Antibody Fv substitutions against a putative Se/S carrier protein-like domain

The target is the putative Se/S carrier protein-like domain-containing protein from Eubacteriales.

Target sequence: MDCLAVYDSGNYTIKMCRHFEKKGYAFEVISLPCKIAHTGCSYCLKFPEEYKDMVVAESKAMNYPVRYLYRVVKGHLKNTYEKIPL

Starting Fv, numbered sequentially along each chain: VH: QVQLVQSGAEVKKPGASVKVSCKASGYTFTNFDIHWVRQAPGQGLEWMGRIKPKDGDTKYAPRLQDRVTMTRDTSTSTVYMELSSLRSEDTAVYYCARARILSRTFGIFSFYWGQGTTVTVSS VL: DVVMTQSPLSLPVTLGQPASISCKSSQSLLNSNGNFYLNWFQQRPGQSPRRLIYKNFLDDSGVPDRFSGSGSGTDFTLKISRVEAEDVGVYYCMQYLDDPFTFGQGTRLEIK

The predicted pose of the binder on its target:
């Protein structure tokens, strides 16, 4: 299962991607899926759910707190997204 | 810390084969591709091929495809590059490198080199 | 395959002076966001290459601020604002737009 972390800006998303890459993680920056992006293109960090607590904690520690967190639920034809309370 | 530790230097005769290992640590082995790049003395860098550790999928440089084989062992987090029918022009330092594009939109790219393995082919 | 062409191949520089290394690609490396699928590597004598990152992505890999990169879709420049003795080595550009990743021929930087 993958999670999506949404930050206040694309710049924060890039900085967190780089932070985790230096630690050896393969987290990706992707466009926020249209189903959960209402007003235009936004970006998010995509990572395996097992790292959820680390991503939230380290993002907060670097002063780039995660604004919204989603679980990607794989469907037969299309994915759905489950909001995870912070 | 991400590390790629390669096997030691080799001296080979023409016509022999060499198998160089590249042991990965400090990250999830199957999340990144392993590329092999060699450098003949005083020369530039030559891409040889890459292997995807997740499923073992390979792509080789056309010049080398008849002589190169790349394999991996997920239980030891190790990639192997074997070059057969060695010639004197195969004398080079052989590097493994871990690579992945993390964002095409922002050009975020992860690429880390191993220490290199010297292979000398002489009679 | 994307062909990468570097110039000059040899670059003697006086300590403290600027240096500029050019790299051209046979096709555009530009993405839709104005970023390039291009990396620079530095190879000191007897060492593996190491990655140099354009500063506009705030890379903290330990690359000194005196290194900067710029480019258009096919023309790229690595600049060193003030060359230091530790900068001696060979510099390579590499494209990662397509497999296979391809390298320029290298530029040897030396202190004269």
């Amino acid at each position: 299962m993958d999670c999506l972390a949404v930050y206040d800006s694309g710049n924060y998303t890039i900085k967190m991607c780089r932070h985790f890459e230096k630690k050896g993680y393969a987290f990706e920056v992707i466009s926020l899926p249209c189903k959960i992006a209402h007003t235009g293109c936004s970006y998010c960090l995509k990572f395996p759910e097992e790292y959820k607590d680390m991503v939230v904690a380290e993002s907060k520690a670097m002063n780039y707190p995660v604004r919204y967190l989603y679980r990607v639920v794989k469907g037969h034809l299309k994915n759905t997204y489950e909001k995870i309370p912070l | 810390q991400v590390q790629l530790v390669q096997s030691g230097a080799e001296v080979k005769k023409p016509g022999a084969s060499v198998k160089v290992s590249c042991k990965a640590s400090g990250y999830t082995f199957t999340n990144f591709d392993i590329h092999w790049v060699r450098q003949a003395p005083g020369q530039g860098l030559e891409w040889m091929g890459r292997i995807k550790p997740k499923d073992g999928d390979t792509k080789y440089a056309p010049r080398l495809q008849d002589r190169v084989t790349m394999t991996r062992d997920t239980s030891t987090s190790t990639v192997y590059m074997e070059l057969s029918s060695l010639r004197s022009e195969d004398t080079a330092v052989y590097y493994c490198a871990r690579a992945r594009i993390l964002s095409r939109t922002f050009g975020i790219f992860s690429f880390y080199w191993g220490q290199g393995t010297t292979v000398t082919v002489s009679s | 395959d994307v062909v990468m062409t570097q110039s000059p191949l040899s670059l003697p520089v006086t300590l403290g002076q600027p240096a500029s290394i050019s790299c051209k690609s046979s096709q555009s490396l530009l993405n839709s966001n104005g970023n390039f699928y291009l990396n620079w590597f530095q190879q000191r004598p007897g060492q593996s290459p190491r990655r140099l990152i354009y500063k506009n992505f705030l890379d903290d890999s330990g690359v000194p601020d005196r290194f900067s990169g710029s480019g258009s879709g096919t023309d790229f420049t690595l600049k060193i604002s003030r060359v230091e003795a530790e900068d001696v080595g060979v510099y390579y550009c590499m494209q990662y737009l397509d497999d296979p990743f391809t390298f320029g021929q290298g530029t040897r930087l030396e202190i004269k």

All structures and binding outcomes here are computed predictions, not measurements.

Trial 1 takes the starting design as the baseline and changes F to I at light position 57, in CDR-L2. The phenylalanine only grazes target I14. For binding, the substitution is predicted to be inconsequential, so the baseline stands. The isoleucine holds no steady target contact, and there is probably little to lose here.

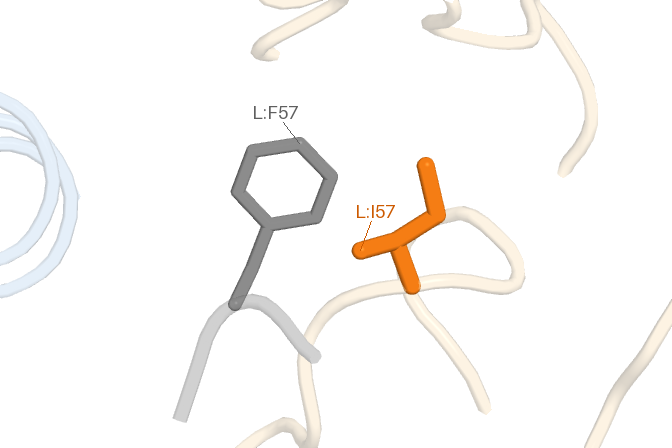
F to I at light position 57, with the old binder overlaid on the new pose, the old side chain gray, the new one orange, and no target residue (otherwise blue) close enough to draw. These views use one predicted model apiece and draw its polar contacts as dashes; a bond that most other predictions lack is treated as absent in the text.

Trial 2 changes F to L at heavy position 106, in CDR-H3. The phenylalanine rests against target I14, V29 and Y43. Introducing leucine greatly increases predicted affinity, and this variant becomes the baseline. Leucine keeps the same partners, while heavy S103 comes against target V29 and heavy R98 loses its salt bridge to target E21. A smaller hydrophobic side chain may let the loop settle better on this patch.

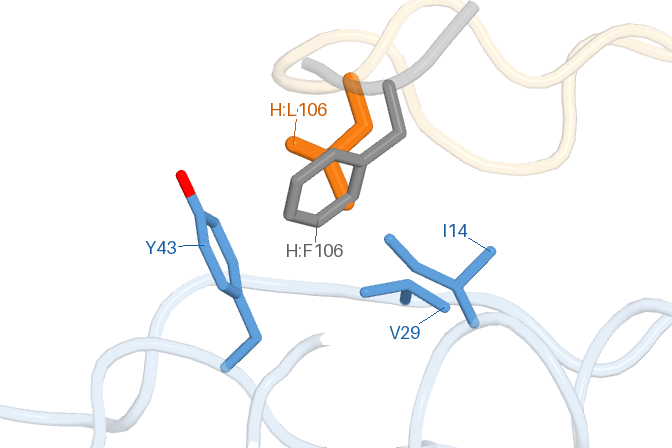
F to L at heavy position 106, with target I14, V29 and Y43.

Trial 3 changes F to V at heavy position 32, in CDR-H1, where the ring lies against target Y25 and A26. With this substitution, affinity is expected to fall sharply, and the baseline keeps phenylalanine. Valine makes no lasting target contact. Heavy R100 loses its salt bridge to target E28 and heavy L102 loses contact with target C17 and A26, although heavy R98 regains target E21. Valine seems too short to replace a ring that both reaches the target and may support CDR-H3.

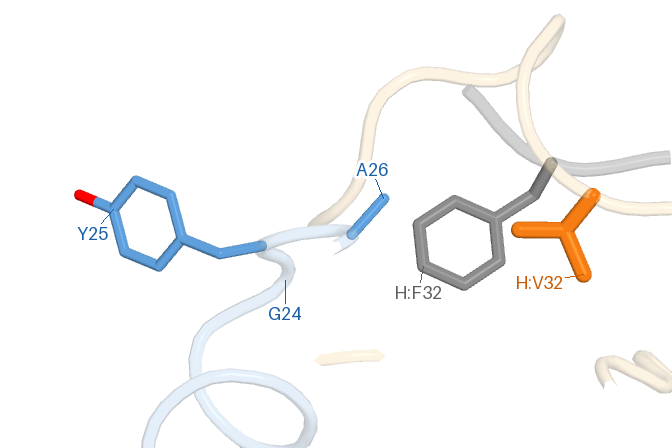
F to V at heavy position 32, with target G24, Y25 and A26.

Trial 4 changes S to Q at light position 61, in CDR-L2. The serine just brushes target K22. The substitution has little consequence for modelled binding and is not kept. Glutamine also only brushes that lysine, and light L58 gains contact with target I14. The position appears too peripheral for a longer polar side chain to matter.

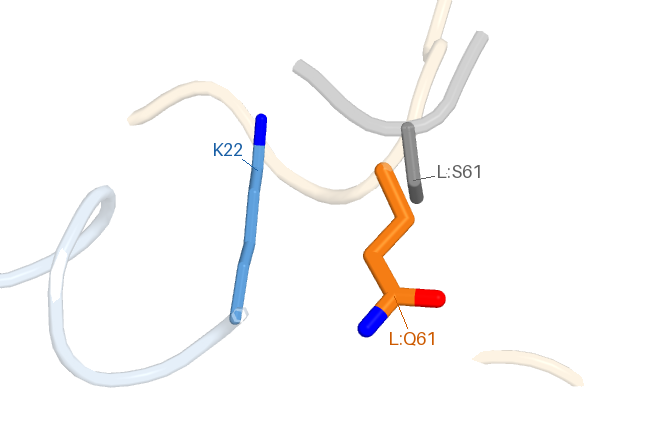
S to Q at light position 61, with target K22.

Trial 5 changes L to H at heavy position 102, in CDR-H3. The leucine nestles against target C17, E21 and A26, and its backbone hydrogen-bonds to that of target V29. Introducing histidine greatly decreases predicted affinity, so leucine stays. Histidine retains these contacts and adds a hydrogen bond to the backbone of target F27. Heavy F32 gains target G24 and heavy R98 pairs with target E21, but hydrogen bonds are lost from the heavy F109 backbone to target R18 and from heavy S110 to target E21. A polar ring probably fits this site poorly and disturbs the rest of the loop.

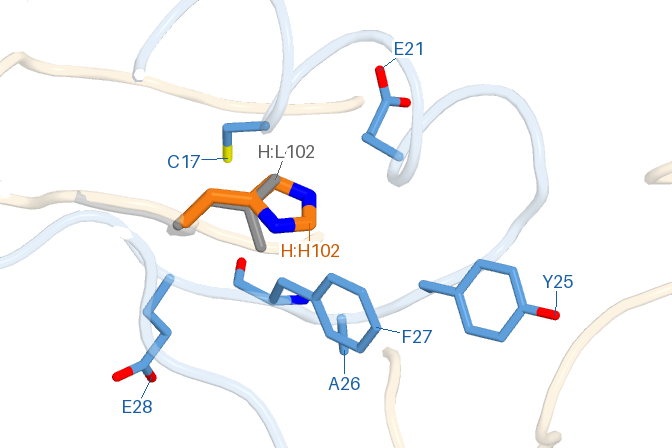
L to H at heavy position 102, with target C17, E21, Y25, A26, F27 and E28.

Trial 6 changes L to G at heavy position 102, removing the side chain that meets target C17, E21 and A26. With glycine, affinity is expected to drop steeply, and the baseline is unchanged. The variant cannot be placed reliably on the target, so its contacts are unknown. Lost hydrophobic packing and a floppier loop are plausible causes.

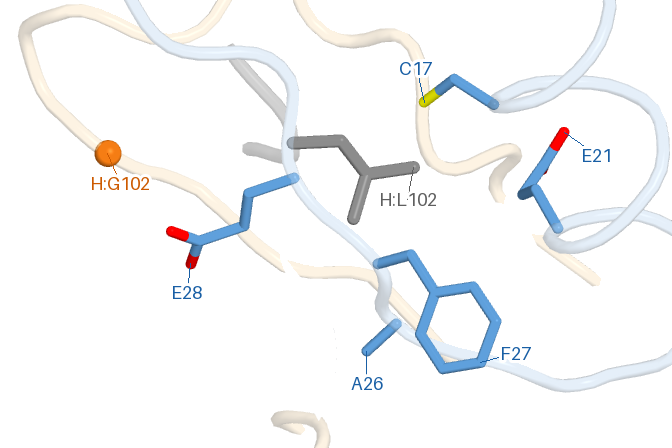
L to G at heavy position 102, overlaid on the earlier design's pose, with target C17, E21, A26, F27 and E28.

Trial 7 changes T to V at heavy position 105, in CDR-H3. The threonine lightly touches target S31 and Y43. For binding, the substitution is predicted to be beneficial, and it joins heavy L106 in the baseline. Valine packs against target I30 and Y43, and light D60 gains a salt bridge to target K15. Swapping a hydroxyl for a methyl preserves the branched shape and likely suits the nonpolar neighbours better.

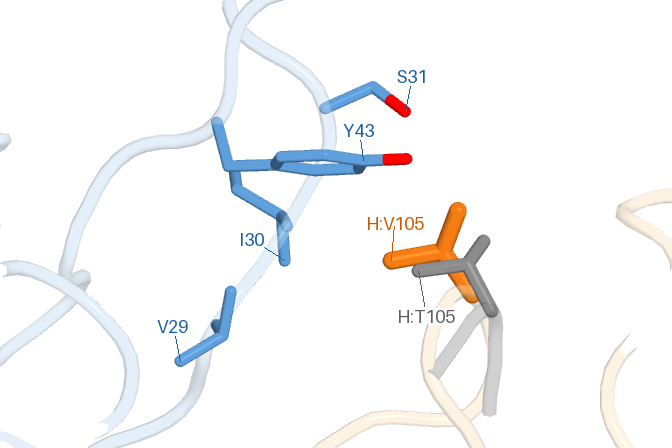
T to V at heavy position 105, with target V29, I30, S31 and Y43.

Trial 8 changes S to T at light position 61, where serine skims target K22. Introducing threonine leaves computed affinity about the same, and serine remains. The contact is still marginal, and light D60 loses its salt bridge to target K15, which suggests that this bridge contributes little.

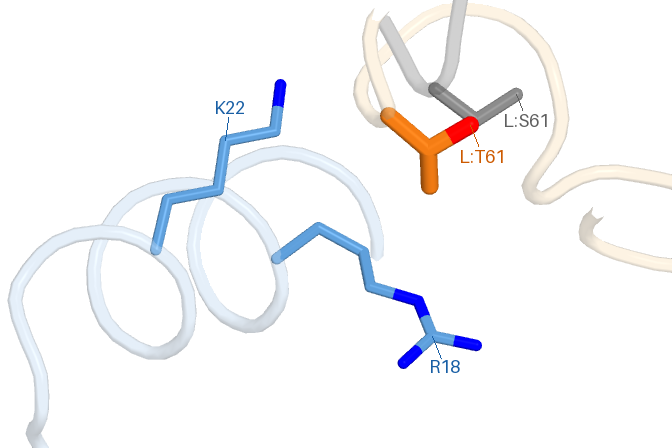
S to T at light position 61, with target R18 and K22.

Trial 9 changes V to Q at heavy position 105, where valine sits against target I30 and Y43. With glutamine, affinity is expected to decrease, so valine stays. Glutamine trades that packing for a hydrogen bond to target S31. Light D59 loses its packing and salt bridge with target R18, and light D60 its bridge to target K15. Taken with the threonine result, this suggests that nonpolar contact is worth more here than a polar group.

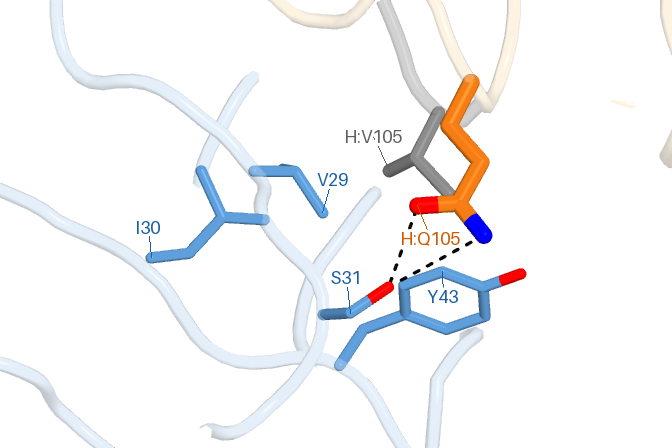
V to Q at heavy position 105, with target V29, I30, S31 and Y43.

Trial 10 changes F to L at heavy position 109, in CDR-H3. This residue hydrogen-bonds to target R18 through its backbone. The substitution benefits predicted binding and is carried into the baseline. The backbone bond persists and heavy Y112 now meets target E21, while light D59 loses target R18 and light D60 loses its bridge to target K15. The contacts do not clearly explain the gain, though a smaller side chain may help the loop sit well.

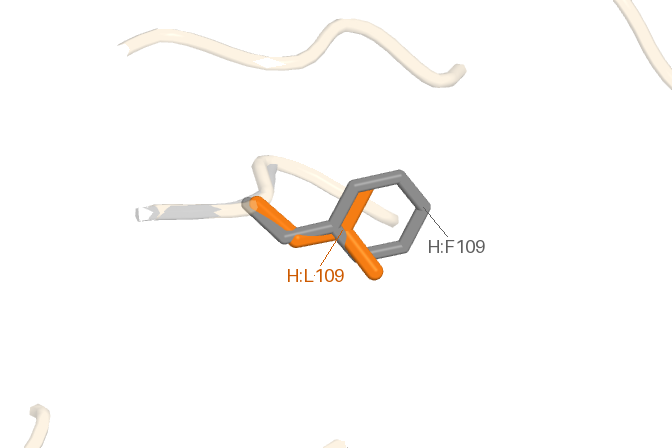
F to L at heavy position 109, with no target residue close enough to draw.

Trial 11 changes L to K at heavy position 102, where leucine contacts target C17, E21 and A26 and pairs with the backbone of target V29. Introducing lysine greatly decreases modelled affinity, and the baseline holds. Lysine keeps all but target A26, and both it and heavy R98 form salt bridges to target E21. However, heavy I108 loses target V29, heavy L109 its bond to target R18, and heavy Y112 its contact with target E21. The charge pairs apparently cannot repay the cost of putting a charge where leucine packs.

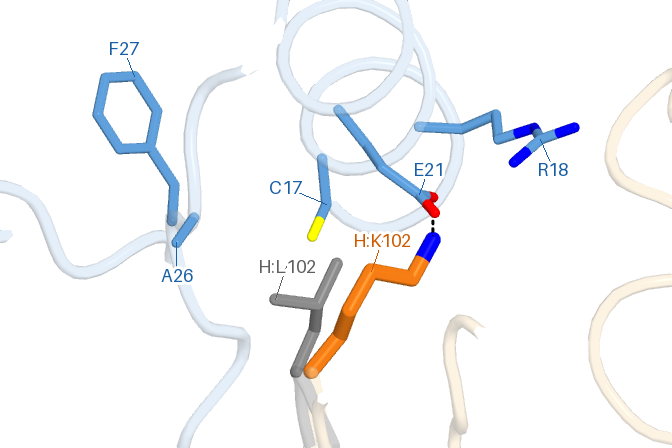
L to K at heavy position 102, with target C17, R18, E21, A26 and F27.

Trial 12 changes D to G at light position 60, in CDR-L2. In this baseline the aspartate only grazes target K15 and K22. With glycine, affinity is expected to stay put, and the substitution is not kept. Glycine has no steady target contact, and heavy Y112 loses target E21. The acidic side chain seems dispensable despite the nearby lysines.

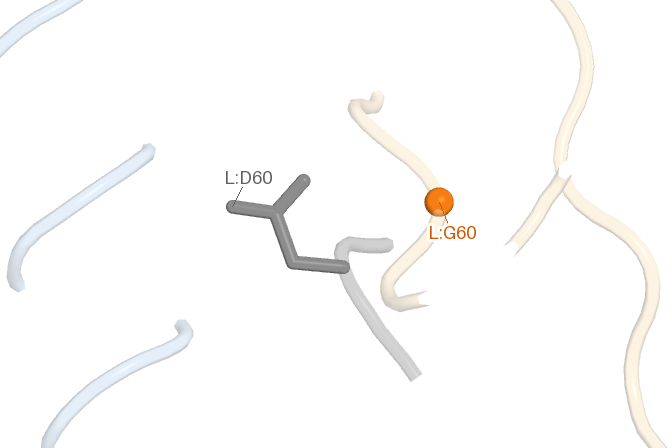
D to G at light position 60, with the old binder overlaid on the new pose and no target residue close enough to draw.

Trial 13 changes L to Y at heavy position 109, whose backbone bonds to target R18. For binding, the substitution is predicted to be harmful, so leucine remains. Tyrosine keeps the same bond, leaving the loss unexplained by contacts. Since phenylalanine also trails leucine, an aromatic ring may be too bulky here.

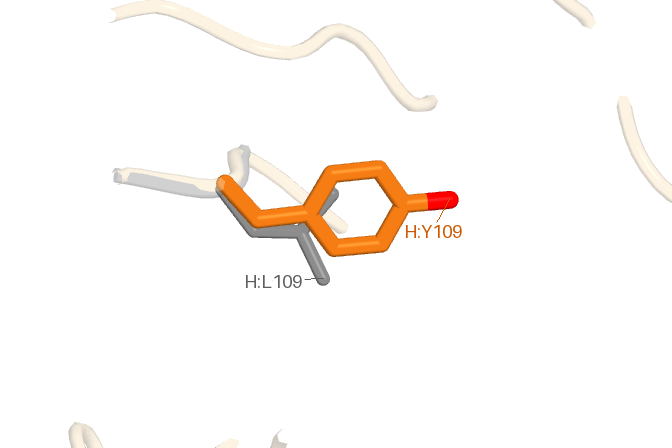
L to Y at heavy position 109, with no target residue close enough to draw.

Trial 14 changes N to V at heavy position 31, in CDR-H1, where asparagine leans on target A26. Introducing valine leaves predicted affinity essentially unchanged, and the baseline stands. Valine meets the same alanine, while heavy Y112 loses target E21. This small contact seems to accept either a polar or a nonpolar side chain.

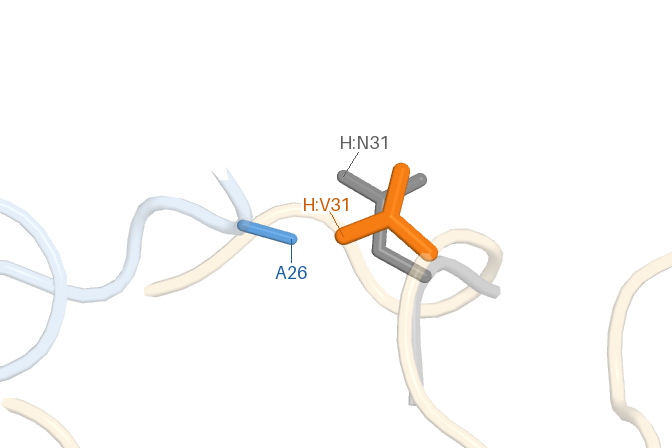
N to V at heavy position 31, with target A26.

Trial 15 changes D to F at light position 60, where aspartate sits at the edge of contact with target K15 and K22. With phenylalanine, affinity is expected to hold about level, and aspartate stays. The ring lies against target K15, and heavy Y112 again loses target E21. As glycine is also tolerated, this position probably adds little to the interface.

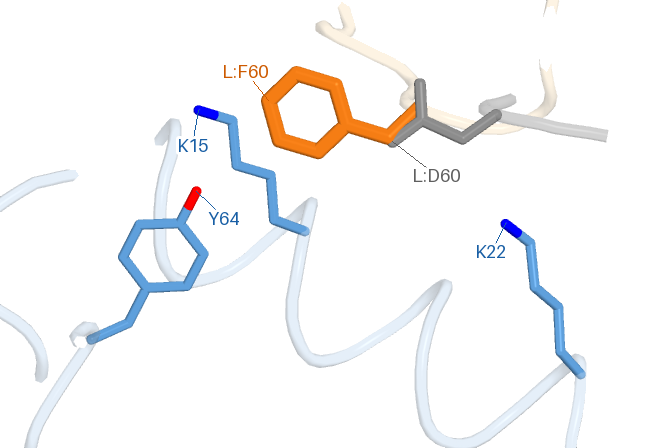
D to F at light position 60, with target K15, K22 and Y64.

The best design overall is the trial 10 variant, which carries F to L at position 106, T to V at position 105 and F to L at position 109, all in the heavy chain. It is predicted to bind far better than the start, and its interface is modelled with confidence.

Final sequence: VH: QVQLVQSGAEVKKPGASVKVSCKASGYTFTNFDIHWVRQAPGQGLEWMGRIKPKDGDTKYAPRLQDRVTMTRDTSTSTVYMELSSLRSEDTAVYYCARARILSRVLGILSFYWGQGTTVTVSS VL: DVVMTQSPLSLPVTLGQPASISCKSSQSLLNSNGNFYLNWFQQRPGQSPRRLIYKNFLDDSGVPDRFSGSGSGTDFTLKISRVEAEDVGVYYCMQYLDDPFTFGQGTRLEIK

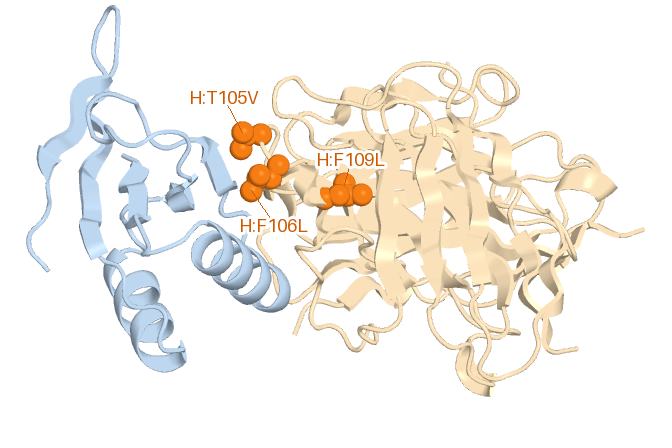
The whole final complex, with the target pale blue, the binder pale orange and the side chains that differ from the start as orange spheres.

The predictions favor an interface carried by aliphatic side chains in heavy CDR-H3: L102 against target C17, E21 and A26, V105 against target I30 and Y43, and L106 against target I14, V29 and Y43. They also prefer leucine at heavy position 109, and the ring of heavy F32 over target Y25 and A26. Polar contacts surround this core, though no trial tests them in isolation. These include heavy R100 with target E28, heavy S110 and light R51 with target E21, and bonds from the CDR-H3 backbone to target V29 and R18. Heavy position 31 and light positions 57, 60 and 61 tolerate the substitutions tried.

In the heavy chain, the predictions argue against glycine, histidine or lysine at 102, polar side chains at 105, aromatic rings at 106 and 109, and shortening 32 to valine. They favor keeping well-fitted nonpolar packing over trading it for a new hydrogen bond or salt bridge.